The target was a DUF1877 domain-containing protein from Betaproteobacteria.

Target sequence: MGMLVNVVVADPEDAGAIIESPKPIEEEWKGFESRGLDQAKFAMLHALLTGELFDEAMSDCGPVYAASEEGPWLMKLPDETVQQLARLDEDALDRVGEELAATEEFEADGWPSDAVMGFVNDLADLAGVARAQGRAMFVWMAADA

Starting minibinder: MKKARDMSLEEMKDKLRELLEKFPDYKVIREKIEKFLEKTKEDRESAYRDFRFLISSIYFYATEQGDKELIEVMEKYYELIKRR

Predicted structure:
Amino acid sequence: MGMLVNVVVADPEDAGAIIESPKPIEEEWKGFESRGLDQAKFAMLHALLTGELFDEAMSDCGPVYAASEEGPWLMKLPDETVQQLARLDEDALDRVGEELAATEEFEADGWPSDAVMGFVNDLADLAGVARAQGRAMFVWMAADA
Amino acid sequence: MKKARDMSLEEMKDKLRELLEKFPDYKVIREKIEKFLEKTKEDRESAYRDFRFLISSIYFYATEQGDKELIEVMEKYYELIKRR
Repeated sequence: MGMLVNVVVADPEDAGAIIESPKPIEEEWKGFESRGLDQAKFAMLHALLTGELFDEAMSDCGPVYAASEEGPWLMKLPDETVQQLARLDEDALDRVGEELAATEEFEADGWPSDAVMGFVNDLADLAGVARAQGRAMFVWMAADA
Repeated sequence: MKKARDMSLEEMKDKLRELLEKFPDYKVIREKIEKFLEKTKEDRESAYRDFRFLISSIYFYATEQGDKELIEVMEKYYELIKRR
């Protein structure tokens, strides 16, 4: 649970530099910082947007690359998820937030509904930037100090 | 109206088969539903989650396509999965 997360927009070729960064959002990559996110939460989002079964969504939200056994870790968001997030209107984003907030992944971790909605809105805004630039989105995860 | 939370796996499948019958020409919808129809016995929470997500994703597809008839039908399906 105690993961510090940076979600960033970058060219796919930047993956090596991102995973080696001590904190990507303080460097050249536009993004936002969050806490308590993991591969499973992004897979829930991917499944919700695409209709894939959850096990397939977990596979699509991989591989998770590890710099070491103690992190940091990096995953690339599937391009389909980025494009879908960038296209959703406010009503659709509200439904996404409502559905994610109802999942065991968010409820078991104690996320209040407004925090889930904030995450969805931040992610959609960043997805809009990624789409406008023709770039990918990466999720960098590190042990929270 | 019986909510999806109270449906068996076979009842969820039947609702999805009804949707295929109404919209037989939508390949994307058929492909998504057919994957769900391959489910066998599994825990109810997992099946219900997948059903909710499938309904939501078809709704998002319908809105992107601007298909008013499909949107209207999917609003009714969405009522099945509302928490409240």

All structures were modelled, and the effects on binding were predicted from them rather than measured.

The first design carried K39P+Y59E. The binder's Lys39, in a loop, had grazed target Leu53, while Tyr59 in helix 3 had rested against target Arg95. The pair ranked far worse than the start. No reliable pose emerged, so neither substitution could be singled out.

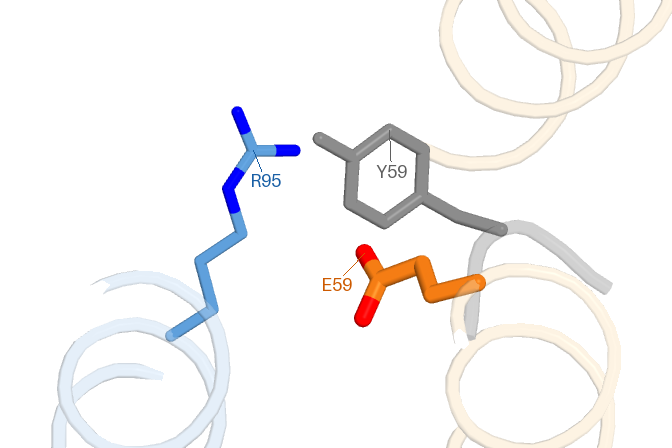
Y59E laid onto the starting pose near target Arg95, with the old side chain gray, the new one orange and target residues blue. The close-ups each come from a single predicted structure, whose polar contacts are dashed; the text goes by what most predictions agree on, which may be fewer bonds.

E64V replaced a helix 3 glutamate that had lain against target Arg87 and formed a salt bridge with it. The predicted effect was strongly positive, and this became the running best. Val64 still met Arg87, and binder Tyr59 reached target Ala92. A compact nonpolar group may suit this spot better than a charge that is costly to strip of water.

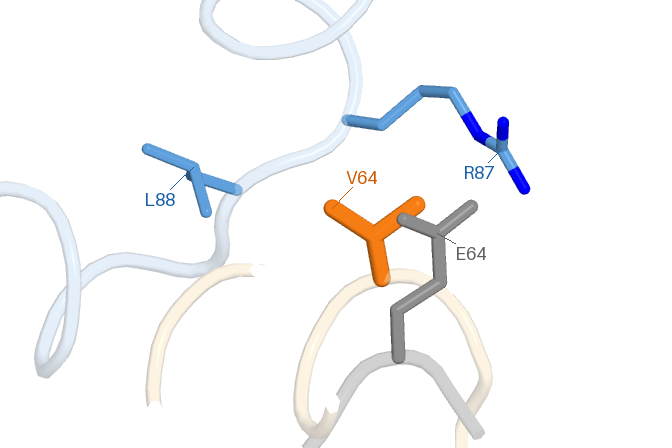
E64V beside target Arg87 and Leu88.

F53L changed a helix 3 residue whose ring had nestled against target Met44, Ala47 and Leu48. It was predicted to weaken binding greatly. Leucine touched the same residues, so the contacts did not explain the drop.

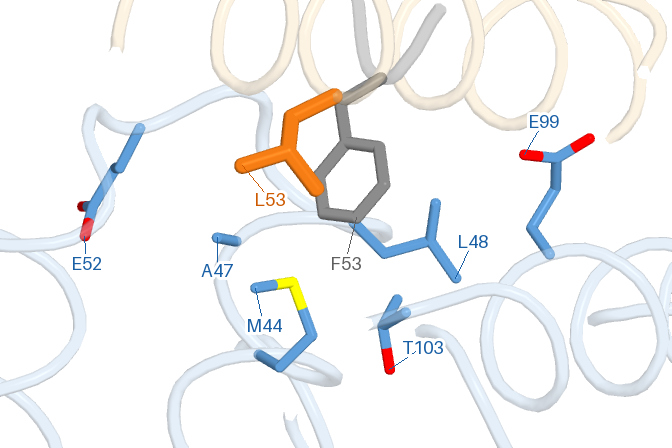
F53L among target Met44, Ala47 and Leu48.

In Y78F+R83E, the binder's Tyr78 (helix 4) had contacted target Arg95 and hydrogen-bonded to Glu98, while its loop residue Arg83 had paired with target Glu99. The design ranked worse. Phe78 kept only the Arg95 contact, and Glu83 found no lasting partner. The missing hydroxyl, the reversed charge near an acidic patch, or both could have been responsible.

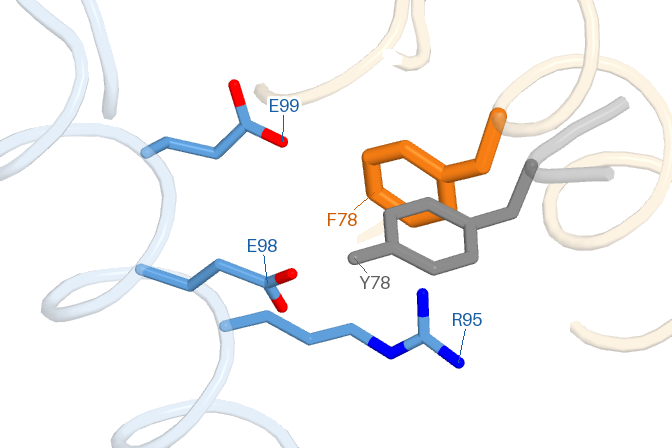
Y78F with target Arg95, Glu98 and Glu99.

K39F put a ring at the loop position that had brushed target Leu53. The ranking hardly moved, and the substitution was not kept. Phenylalanine also only skimmed Leu53, suggesting that this position was too peripheral to benefit.

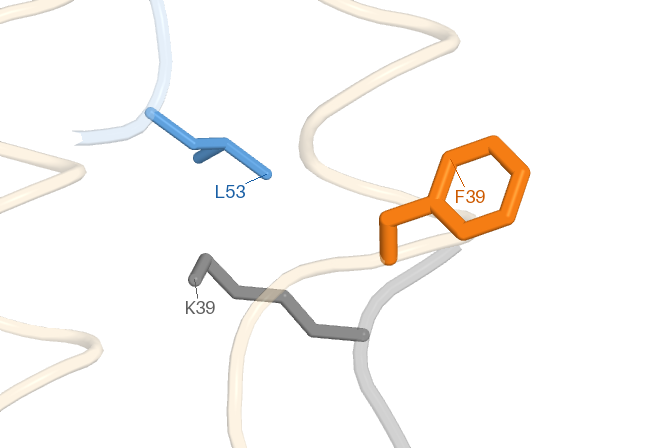
K39F near target Leu53, with the old binder laid onto the new pose.

S57G+K82R altered the binder's Ser57, which had leaned on target Thr50 from helix 3, and Lys82, a loop residue without a stable partner. The pair was expected to help and joined E64V in the running best. Gly57 made a backbone-to-backbone hydrogen bond with target Leu48, and binder Lys32 gained a salt bridge to target Glu52. Arg82 sat near the like charge of target Arg95. Glycine may have allowed a closer approach, though neither substitution was tested alone.

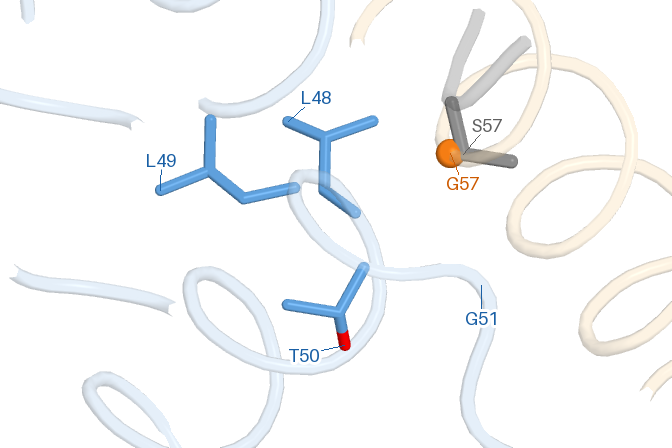
S57G against target Leu48, Leu49, Thr50 and Gly51.

L54E+Y61R charged two helix 3 positions that had lightly touched target Gly51 and Gln84, respectively. The predicted effect was strongly negative. Arg61 bonded to the backbone of target Thr50 and paired with Glu80, but binder Lys32 lost its hold on target Thr50 and Glu52. Arg61 may have displaced that lysine, or Glu54, still barely in contact, may have been unwelcome near an acidic target loop.

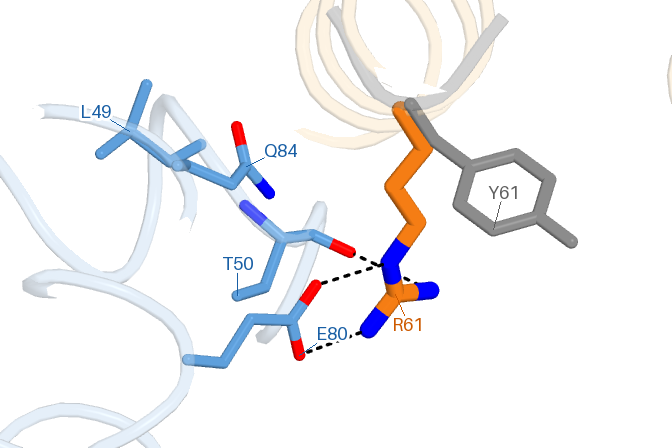
Y61R with target Thr50, Glu80 and Gln84.

Next came F36V+R49D. Binder Phe36 in helix 2 had made no consistent contact, whereas Arg49 in helix 3 had lain on target Phe54 and paired with Glu104. This design ranked worse. Val36 just reached target Leu53, and Asp49 held neither of arginine's partners, a plausible but unisolated cause.

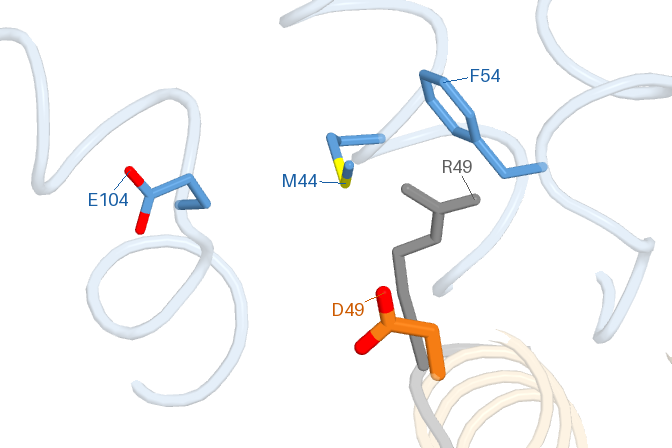
R49D near target Met44, Phe54 and Glu104.

F60R+R82F replaced the helix 3 ring seated among target Leu48, Leu49, Leu88, Ala92, Arg95 and Val96, along with the loop arginine near Arg95. It was expected to hurt badly. Arg60 bonded to the target's Leu48 backbone and Glu99 but retained packing only with Leu49, while Phe82 lay against Glu99. The new polar bonds probably could not repay the loss of a ring from a largely hydrophobic pocket.

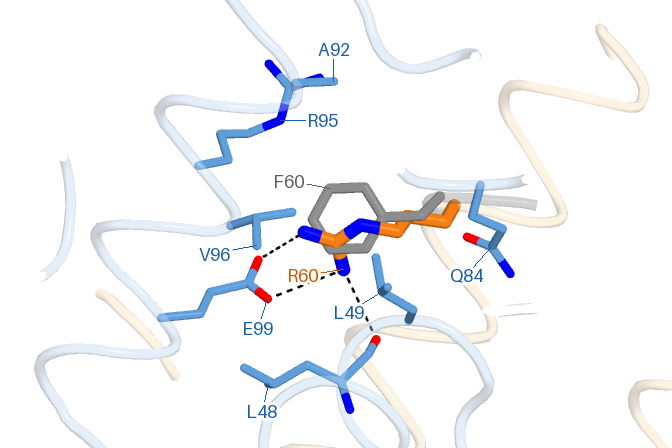
F60R among target Leu48, Leu49, Val96 and Glu99.

Before Y78N+R83Y, binder Tyr78 had rested on target Arg95 and Glu99, and binder Arg83 on target Ala102. The predicted effect was neutral, leaving the running best unchanged. Both new side chains made only glancing contact, perhaps offset by binder Tyr61 engaging target Thr50 and Glu80.

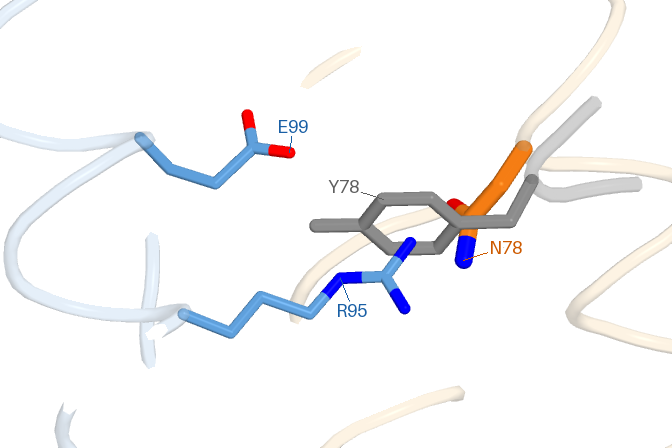
Y78N beside target Arg95 and Glu99.

F60Y+R83I added a hydroxyl to the binder's pocket ring and replaced the arginine touching target Ala102. It ranked about level with the running best and was set aside. Tyr60 preserved the packing and hydrogen-bonded to target Glu99 and the Val96 backbone. However, Ile83 scarcely reached Ala102 and binder Arg52 lost its salt bridge to Glu99, so gains and losses may have cancelled.

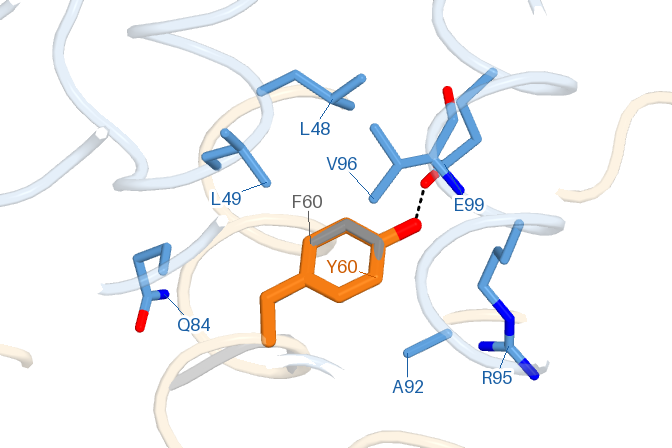
F60Y among target Leu48, Leu49, Val96 and Glu99.

F60Y+Q65E combined the same pocket substitution with one at a helix 3 glutamine that had grazed target Arg87. The pair was predicted to strengthen binding and was carried forward. Tyr60 again bonded to target Val96 and Glu99, and Glu65 formed a salt bridge with Arg87. That bridge may explain the difference from the previous design, although this one also retained binder Arg83.

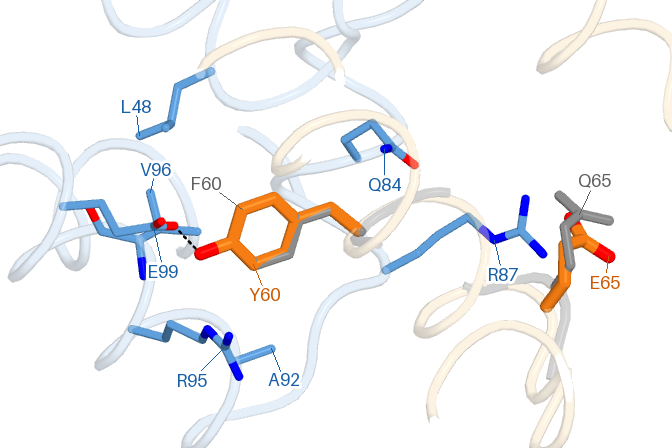
F60Y+Q65E with target Arg87, Val96 and Glu99.

S56F enlarged a helix 3 serine that had touched target Leu48 and hydrogen-bonded to its backbone. The predicted effect was negative. Phe56 lay against target Leu48 and Glu99, but the serine's bond disappeared, as did those from binder Gly57 to Leu48 and binder Tyr60 to Glu99. The bulky ring probably disturbed a close fit.

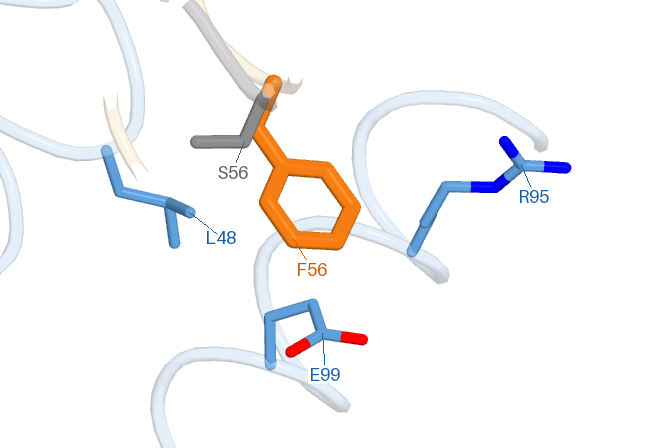
S56F near target Leu48, Arg95 and Glu99.

D50N+F53L changed two helix 3 residues. Asp50 had contacted target Leu53 and bonded to the Phe54 backbone, while binder Phe53 had met target Met44, Ala47, Leu48 and Phe54. Predicted binding was essentially unchanged, and the pair was not adopted. Asn50 preserved aspartate's contacts, suggesting that the charge was dispensable. The new leucine missed Met44, while salt bridges appeared elsewhere.

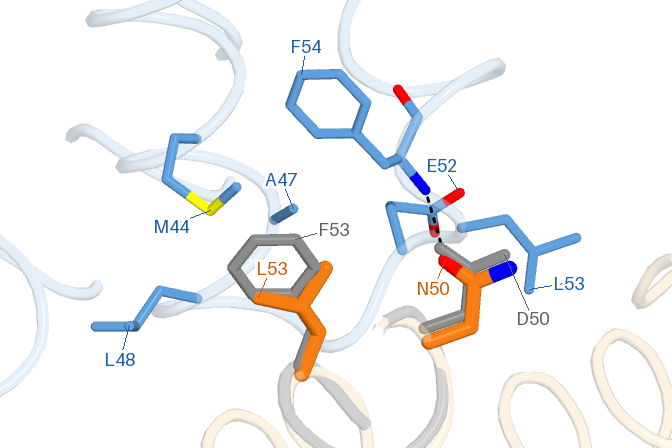
D50N+F53L with target Met44, Ala47, Leu48, Leu53 and Phe54.

F53L was then made alone, removing the ring from that same patch. It ranked about the same and was not kept. Leucine maintained all of the ring's partners. Its earlier large penalty thus seemed to depend on the surrounding binder sequence, though the contacts did not show why.

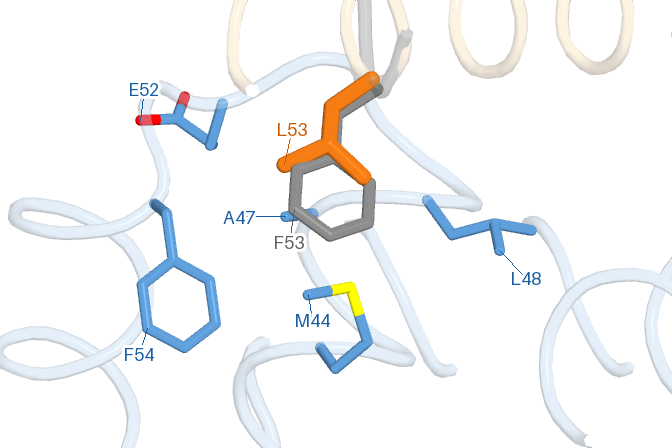
F53L against target Met44, Ala47, Leu48 and Phe54.

Y59H replaced the helix 3 tyrosine that had both lain along target Arg95 and hydrogen-bonded to it. The substitution was expected to hurt. His59 kept a hydrogen bond but lost the packing, and bonds from binder Ser56 and Tyr60 to target Leu48 and Glu99, respectively, vanished. The larger ring may have steadied this stretch of the interface.

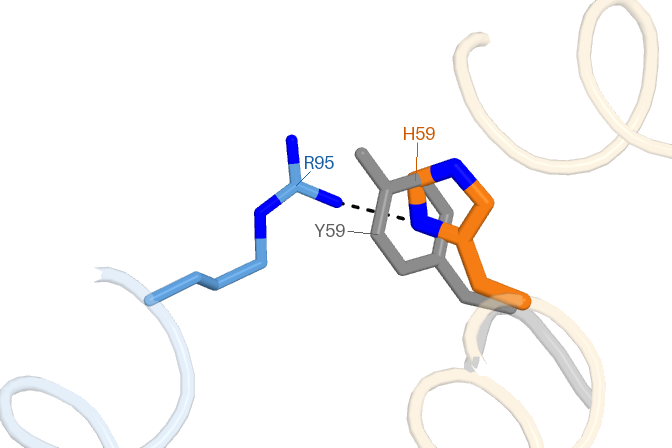
Y59H beside target Arg95.

The best design overall carried S57G+F60Y+E64V+Q65E+K82R. It ranked far better than the start, and its interface was modelled with confidence.

Final sequence: MKKARDMSLEEMKDKLRELLEKFPDYKVIREKIEKFLEKTKEDRESAYRDFRFLISGIYYYATVEGDKELIEVMEKYYELIRRR

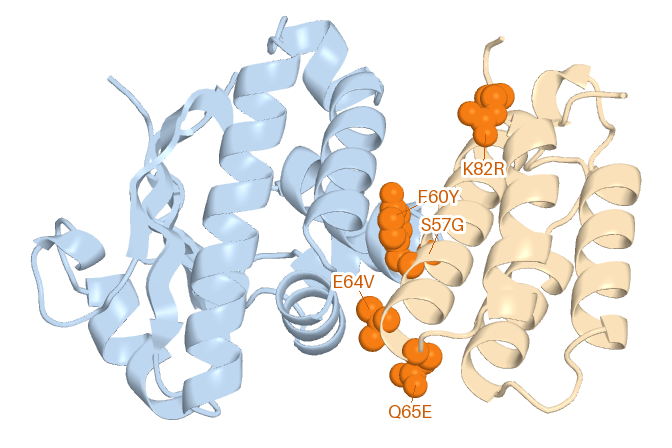
The final complex, with the target pale blue, the binder pale orange and side chains that differ from the start as orange spheres.

The predictions favored a binder whose helix 3 carried the interface. At its center was an aromatic residue at position 60, in the pocket lined by target Leu48, Leu49, Leu88 and Val96. Small residues at binder positions 56 and 57 sat against the Leu48 backbone, and a hydrophobic residue at 53 covered the neighboring patch, with phenylalanine more dependable than leucine. Tyrosine at 59 suited target Arg95, while valine at 64, the only gain isolated to one substitution, met target Arg87 alongside glutamate at 65. Around the edge, binder Lys32 and Lys35 paired with target glutamates, and binder Glu75 and Tyr78 engaged target Arg95.

The predictions disfavored bulk at binder position 56 and histidine at 59. On the less certain evidence of paired substitutions, they also argued against arginine at 60 or 61 and acidic residues at 49, 54, 59 or 83.